# Reading a strand face with a nanobody: a bacterial cell division protein

One phenylalanine gives this site its character. It sits on a β-strand as the only aromatic residue in a patch of aliphatic side chains, with lysines, arginines and glutamates around it. A binder here has to satisfy both grease and charge. The target is a cell division protein from Bacteria, and the binder is a nanobody. Both chains are numbered sequentially from their first residue, so the nanobody's numbers may differ from standard antibody schemes.

Target sequence: MARKNEYGDIKEAEKVNTVLSDTTSFNGIMKFKTSLKINGKFNGEIISEGFLIVGERATVKANIKADSVVIAGEVKGNVEARERLELLSTGKLYGNIKTKKLKMADGVIFEGKCEMIRPDMDKQVDRSGILSTSSNSIGVV

Starting nanobody: DVQLVESGGGLVQPGGSLRLSCAASESTISGKLMAWYRQGPGEQRELVAVITAGGWTNYADSVKGRFTISRDNAKNMVYLLMSNLRPEDTAVYYCNRDEGGPWGQGTQVTVSS

The predicted pose of the binder on its target:
Amino acid sequence: MARKNEYGDIKEAEKVNTVLSDTTSFNGIMKFKTSLKINGKFNGEIISEGFLIVGERATVKANIKADSVVIAGEVKGNVEARERLELLSTGKLYGNIKTKKLKMADGVIFEGKCEMIRPDMDKQVDRSGILSTSSNSIGVV
Amino acid sequence: DVQLVESGGGLVQPGGSLRLSCAASESTISGKLMAWYRQGPGEQRELVAVITAGGWTNYADSVKGRFTISRDNAKNMVYLLMSNLRPEDTAVYYCNRDEGGPWGQGTQVTVSS
Repeated sequence: MARKNEYGDIKEAEKVNTVLSDTTSFNGIMKFKTSLKINGKFNGEIISEGFLIVGERATVKANIKADSVVIAGEVKGNVEARERLELLSTGKLYGNIKTKKLKMADGVIFEGKCEMIRPDMDKQVDRSGILSTSSNSIGVV
Repeated sequence: DVQLVESGGGLVQPGGSLRLSCAASESTISGKLMAWYRQGPGEQRELVAVITAGGWTNYADSVKGRFTISRDNAKNMVYLLMSNLRPEDTAVYYCNRDEGGPWGQGTQVTVSS
């Protein structure tokens, strides 16, 4: 737990499965590579290559960048969840969403714009291979 | 308000398997994020596995590929299937709902040869 020396500092959570308790209030920039669960108050920025859980009782005023985000509590700020974002029925999000996959439960409060990142599988293959075969007259290359 | 009762722990040899159960009462787990934690002797409780209401899972790196979290909302149950157990998995295991509410007694898992 990084609570004691985290006031206003930039910290990188190298440890697996960090949990900020419901009595924690953090101001600053939090960076992590694995997972972080926030149950208390957080103000600032969250930057990750991992998984963020905003607990049901959490209040987060931050811009969030992570691979996956689950929101059961309140977030004020923009959320970029590069792979997936899930808002649970208690979730409240005031800000914009950018993500590849989105799940929203009934009862979610969302106020903002949503941008869906298109997977590469919507990208059409360049037709150069087909053009080389289709340069044939019928039946011959 | 939710009461959570863990069971299924025991003594097992390295490489063995156990299935932990978490029975919830007085509140439903439907729509809630559920998790398993563990606490070894003299250690802080650490998050082991998470399952969202939508069914997405995440695991601590130390257990990835060996542990599987699942849920049965109709039975108000959460499970942790532990495979290829190692001595460092020895701990008291707890399930909990997202809120960090009261903890149950947990269930002891001991992995020793």

The phenylalanine is F51 of the target. Near it lie the target's I53 and V70, and around them the target's K37, E56, R84, E86 and K103. In the starting design, the binder's V50 packs on F51 and I53, W56 lies over R84, E86 and their neighbors, and N58 touches F51. Binder residue D98 forms a salt bridge with K37, and K32 forms one with E56.

Every structure and every effect on binding described here is a plausible estimate from computation, not a laboratory measurement. Each candidate is compared with the baseline, the best design so far.

## 1. T52S, A53D, N58F

With T52S, A53D and N58F applied together, binding to the target is predicted to be maintained, and the starting design remains the baseline. All three mutations are in CDR2. N58 packs only on the target's F51, while F58 also reaches S68, V70 and R84. S52 keeps the hydrogen bond that T52 makes to E86 but not its packing on V70. D53, like A53 before it, makes only slight contact with the target. The contacts do not show why the broader reach of F58 brings no predicted gain in this company.

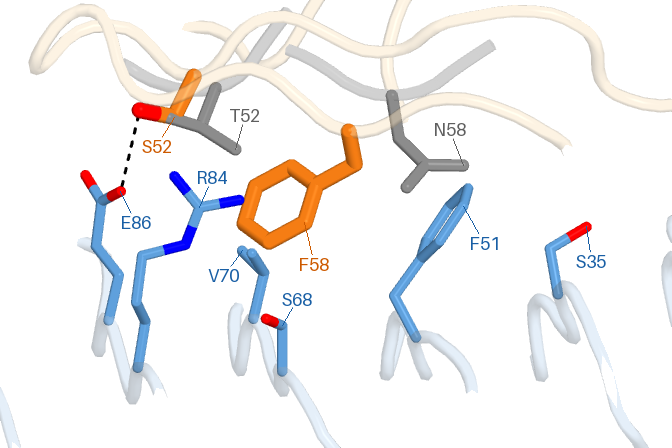
N58F and T52S near target residues S35, F51, S68, V70, R84 and E86, with the old side chains in gray, the new ones in orange and the target's residues in blue. Dashes in these pictures mark polar contacts in a single prediction; only those that persist from model to model count as bonds in the text.

## 2. G100T

It would seem that G100T leaves predicted affinity for the target where it was, so the baseline is unchanged. G100 is in CDR3 and has no steady contact with the target. T100 packs on the target's R57. Threonine is small, and this single added contact may be too modest to matter.

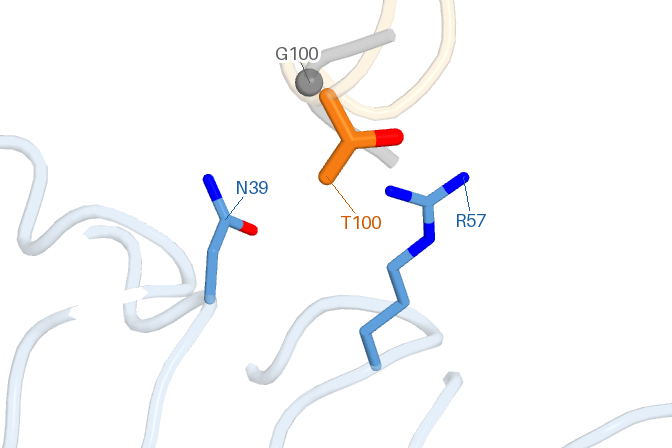
G100T beside target residues N39 and R57.

## 3. W56K

As a variant of the running best, W56K is predicted to be a weaker binder of the target, and the baseline stays. W56, in CDR2, packs on the target's R84, L85, E86, K101 and K103. The model does not place K56 with any confidence. A likely reason is charge: lysine brings a positive group to a neighborhood that already holds R84, K101 and K103.

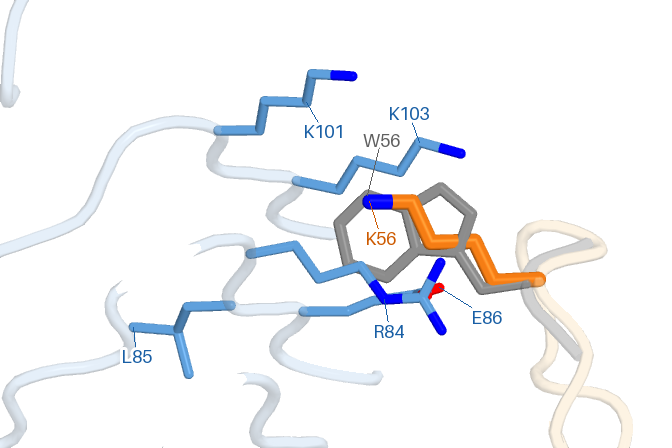
W56K laid onto the earlier design's pose, with target residues R84, L85, E86, K101 and K103.

## 4. E99W

With E99W applied, binding to the target is predicted to be reduced, and the baseline stays. E99 is in CDR3, where it lightly touches the target's R57. The position of W99 is not predicted reliably. Tryptophan removes a negative charge close to a positive one, which may explain part of the loss.

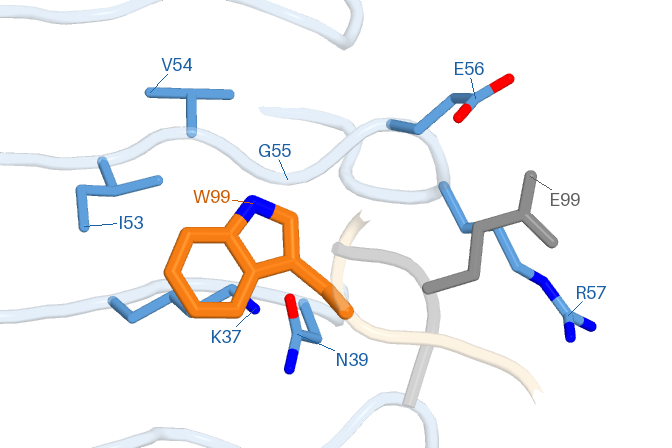
E99W laid onto the earlier design's pose, with target residues K37, N39, I53, V54, G55, E56 and R57.

## 5. W56M

It would seem that W56M leaves predicted affinity for the target where it was, and the baseline is still the starting design. M56 gives up W56's contacts with the target's L85, E86, K101 and K103. It keeps R84 and gains F51 and V70. The neighboring T57 loses its backbone hydrogen bond to R84. Methionine is nonpolar and suits F51 and V70, which may offset what is lost.

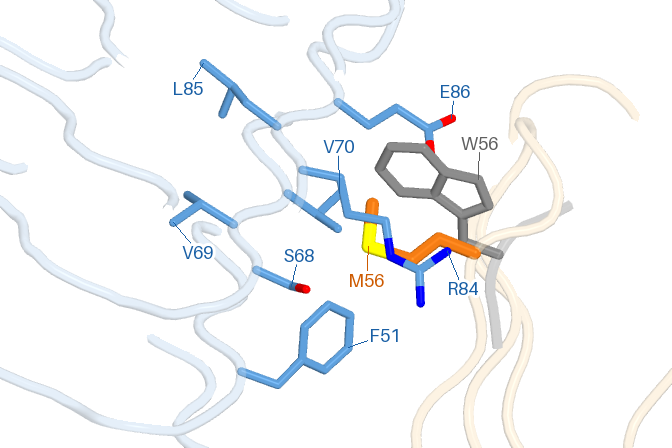
W56M with target residues F51, S68, V69, V70, R84, L85 and E86.

## 6. N58F

As a variant of the running best, N58F is predicted to be a stronger binder of the target, and it becomes the new baseline. N58 packs on the target's F51 alone, while F58 covers F51, S68, V70 and R84. A large aromatic ring probably suits F51 and V70 better than a polar amide does. The same contacts appear in the first candidate without a predicted gain, so T52S and A53D, singly or together, may have cost something there.

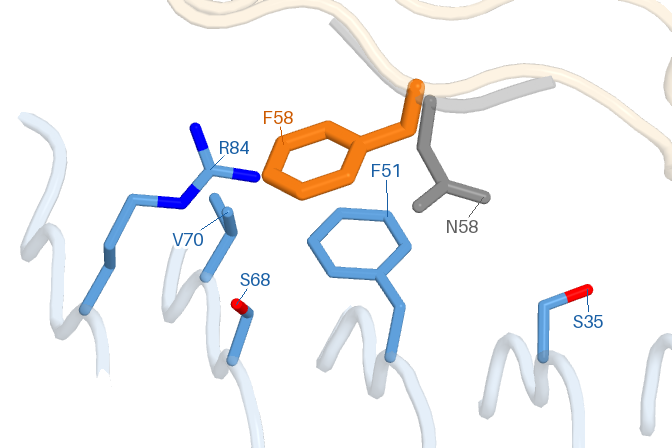
N58F with target residues S35, F51, S68, V70 and R84.

## 7. K32Y, A53D, G100T

With K32Y, A53D and G100T added to the N58F baseline, binding to the target is predicted to be enhanced, and all three are carried forward. The nanobody also shifts in its modelled pose. In CDR1, K32 gives up its salt bridge with the target's E56, and Y32 packs instead on S89 and T90. Next to it, the backbone of G31 gains hydrogen bonds to S89. T100 now hydrogen-bonds to E56 and packs on E56 and R57, while D53 still only grazes E86 and L88. In exchange, L33 loses its packing on I53, and L47 loses its contacts with N17. The mutations arrive together with a change of pose, so none can be credited alone.

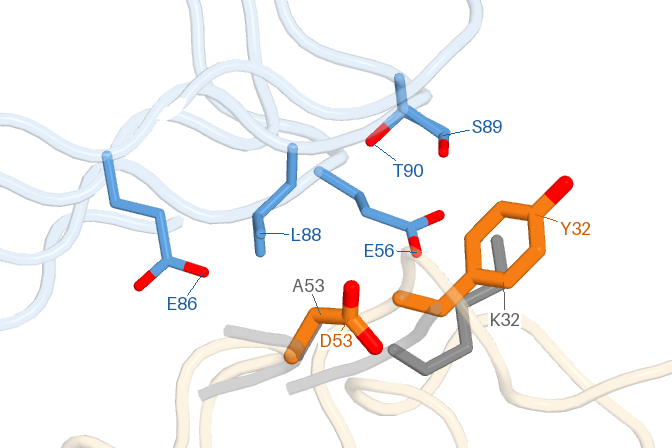
K32Y and A53D with target residues E56, E86, L88, S89 and T90.

## 8. W56M

It would seem that W56M, now tried on the shifted baseline, leaves predicted affinity for the target higher, and it is carried forward. Here W56 packs on the target's F51, S68, V70, R84 and L85, while M56 packs on F51, S68 and R84. The listed contacts shrink, so they do not explain the gain. The same mutation was neutral in the starting design, which suggests that its value depends on its surroundings.

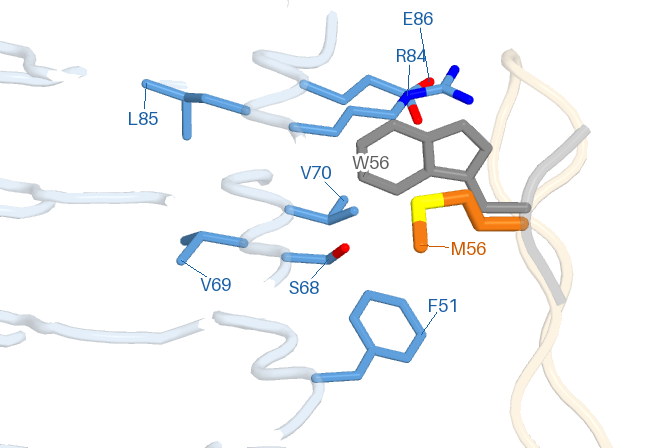
W56M with target residues F51, S68, V69, V70, R84, L85 and E86.

## 9. S30G, F58S, E99G

As a variant of the running best, the combination of S30G, F58S and E99G is predicted to be a far weaker binder of the target, and the baseline stays. F58 now packs on the target's N17, V19, S35, L36, K37 and I53. E99 forms a salt bridge with R57, and S30 only grazes S89. None of the three replacements is placed with confidence. Serine is too small to fill the space of a phenylalanine, and glycine has no charge to offer R57. Either change could contribute, but the candidate does not separate them.

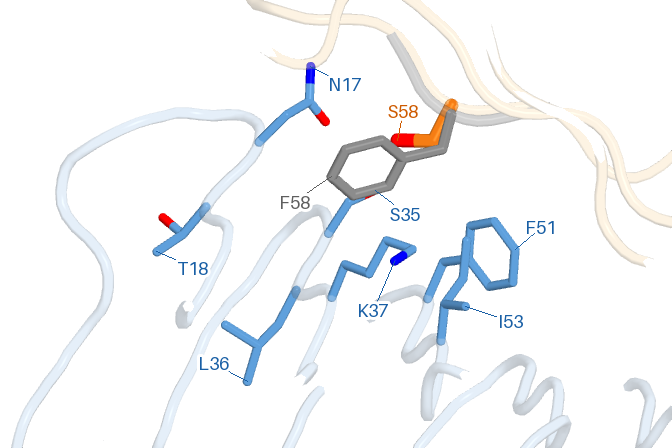
F58S laid onto the earlier design's pose, with target residues N17, T18, S35, L36, K37, F51 and I53.

## 10. G31S

With G31S applied, binding to the target is predicted to be greatly reduced, and the baseline stays. The backbone of G31 hydrogen-bonds to the target's S89, including its backbone. S31 has no reliable predicted position. Serine adds only a small side chain, but where the two chains come this close, even that may be too much bulk.

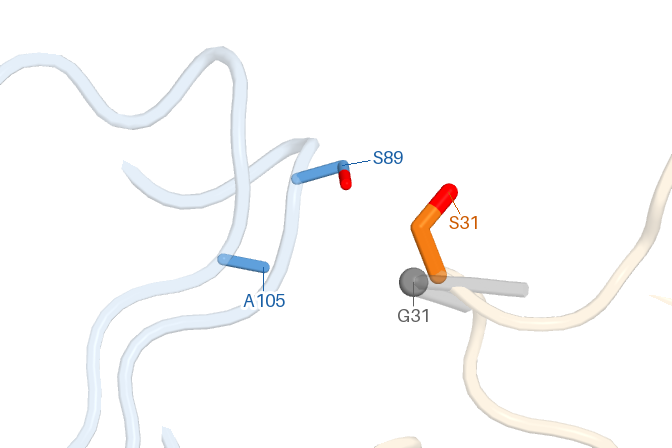
G31S laid onto the earlier design's pose, with target residues S89 and A105.

## 11. L33F

It would seem that L33F leaves predicted affinity for the target far lower, and the baseline stays. In the current pose L33, in CDR1, packs on the target's I53, A72 and L88. The model cannot settle F33. Both side chains are nonpolar, so the larger size of phenylalanine is the more likely problem.

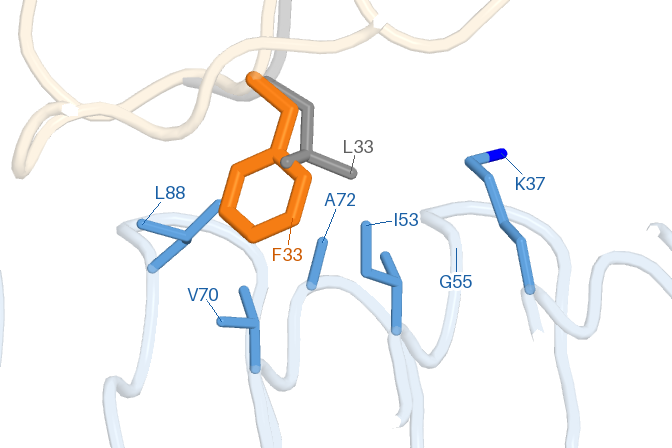
L33F laid onto the earlier design's pose, with target residues K37, I53, G55, V70, A72 and L88.

## 12. G31N, Y32L, Y59W

As a variant of the running best, the combination of G31N, Y32L and Y59W is predicted to be a far weaker binder of the target, and the baseline stays. G31 bonds to the target's S89 through its backbone, Y32 packs on S89 and T90, and Y59 reaches N17 through a backbone hydrogen bond. All three new residues are left without a dependable pose. Asparagine adds bulk at position 31, as serine did, which may be part of the cause. The shares of Y32L and Y59W remain unknown.

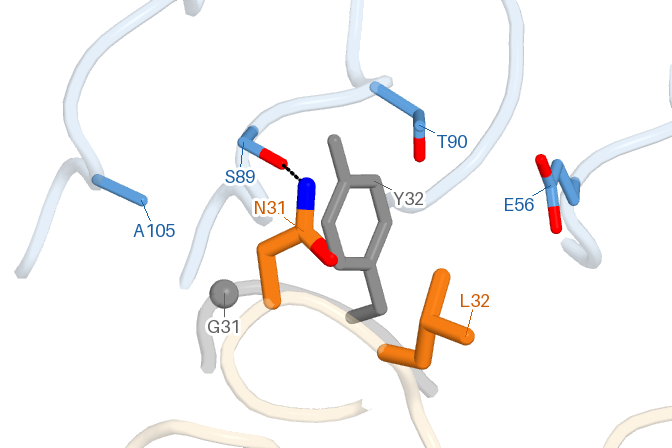
G31N and Y32L with target residues E56, S89, T90 and A105.

## 13. S30Y, Y32T, G54Q

With S30Y, Y32T and G54Q applied, binding to the target is predicted to be greatly reduced, and the baseline stays. S30 merely brushes the target's S89, Y32 packs on S89 and T90, and the backbone of G54 hydrogen-bonds to E86. The replacements have no trustworthy placement. Threonine is much smaller than tyrosine, and glutamine much larger than glycine. Either difference could matter, and the test cannot say which does.

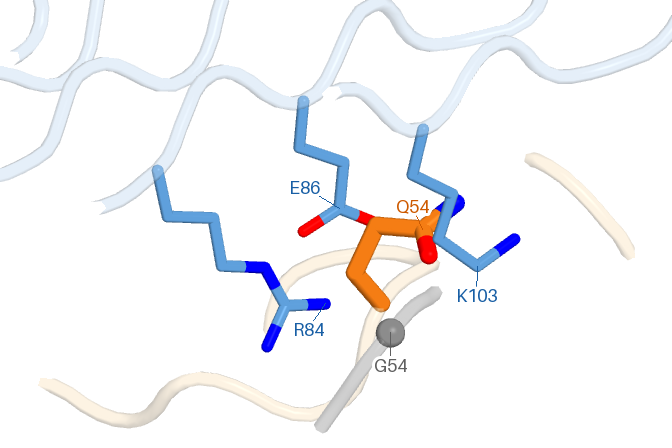
G54Q laid onto the earlier design's pose, with target residues R84, E86 and K103.

## 14. Y32H, D53V, Y59H

It would seem that Y32H, D53V and Y59H together leave predicted affinity for the target far lower, and the baseline stays. D53 now forms a salt bridge with the target's K103, Y32 packs on S89 and T90, and the backbone of Y59 bonds to N17. The new side chains are not confidently positioned. Valine has no charge with which to answer K103, a plausible part of the loss, though the three effects cannot be separated.

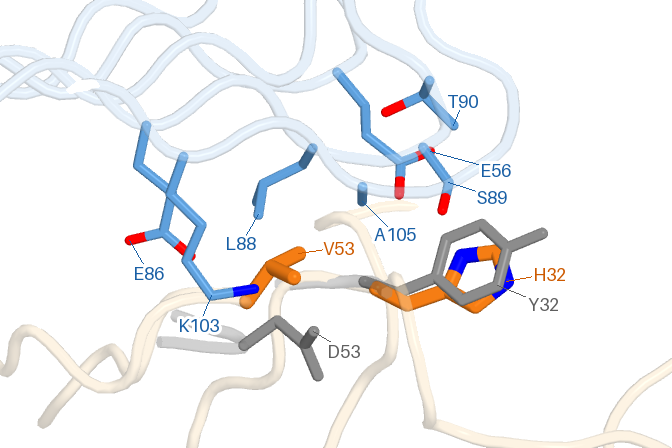
Y32H and D53V laid onto the earlier design's pose, with target residues E56, E86, L88, S89, T90, K103 and A105.

## 15. T52S

As a variant of the running best, T52S is predicted to be a far stronger binder of the target, and it becomes the new baseline. S52 keeps both of T52's contacts, packing on the target's V70 and hydrogen-bonding to E86. Elsewhere V50 gains packing on I53, and D61 loses a hydrogen bond to N17. Serine is slightly smaller and may fit more easily, but such small changes in contact do not account for so large a predicted effect.

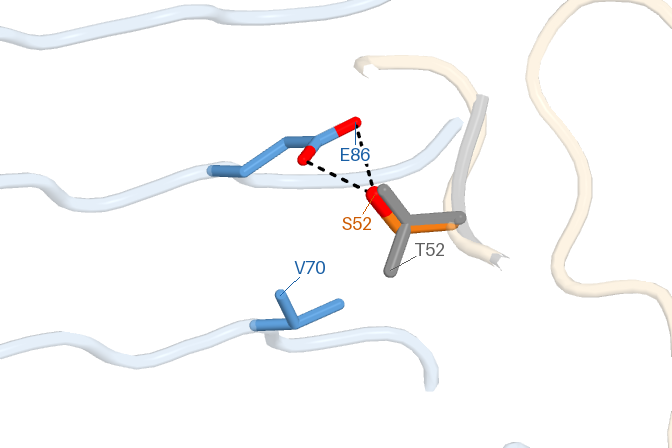
T52S with target residues V70 and E86.

## The best design

The last baseline is the best design overall, and it is predicted to bind far more strongly than the start. It carries K32Y, T52S, A53D, W56M, N58F and G100T.

Final nanobody: DVQLVESGGGLVQPGGSLRLSCAASESTISGYLMAWYRQGPGEQRELVAVISDGGMTFYADSVKGRFTISRDNAKNMVYLLMSNLRPEDTAVYYCNRDETGPWGQGTQVTVSS

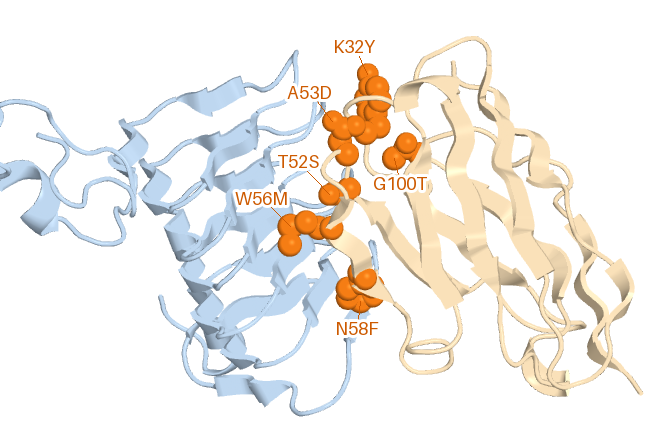
The whole final complex, with the target in pale blue, the binder in pale orange and the side chains that differ from the start as orange spheres.

## What this target wants from a binder

The predictions favor a nonpolar center. Binder position 58 does best with phenylalanine, which beats asparagine on its own. Position 56 favors an uncharged, nonpolar side chain: methionine equals or surpasses tryptophan depending on context, while lysine is worse. Position 33 favors leucine, and the larger phenylalanine is strongly disfavored. V50 completes this core against the target's K37 and I53.

The CDR1 edge needs closeness. Position 31 favors glycine, whose backbone meets the target's S89, and even serine is predicted to be costly. Tyrosine at 32 packs well on S89 and T90, but it was only ever changed alongside other residues, so its own worth is unproven. The same doubt covers glycine at 54 and tyrosine at 59.

Charges should answer charges. In the final model the binder's R97 pairs with the target's E56, D98 with K37, E99 with R57 and D53 with K103. Only E99 has support from a mutation made alone, since tryptophan there is predicted to be worse. The case for D53 is mixed, because it also sits near the like-charged E86. At 52, a small hydroxyl side chain keeps the bond to E86, and serine is strongly favored over threonine in the final setting. T100 touches E56 and R57, yet alone it made no predicted difference in the starting design.

What to avoid, then, is added positive charge near R84, K101 and K103, extra bulk at positions 31 and 33, and the loss of the negative charge facing R57. Context matters too: W56M was predicted to be neutral in one pose and helpful in another, so a mutation that does nothing early may deserve a second test once its surroundings change.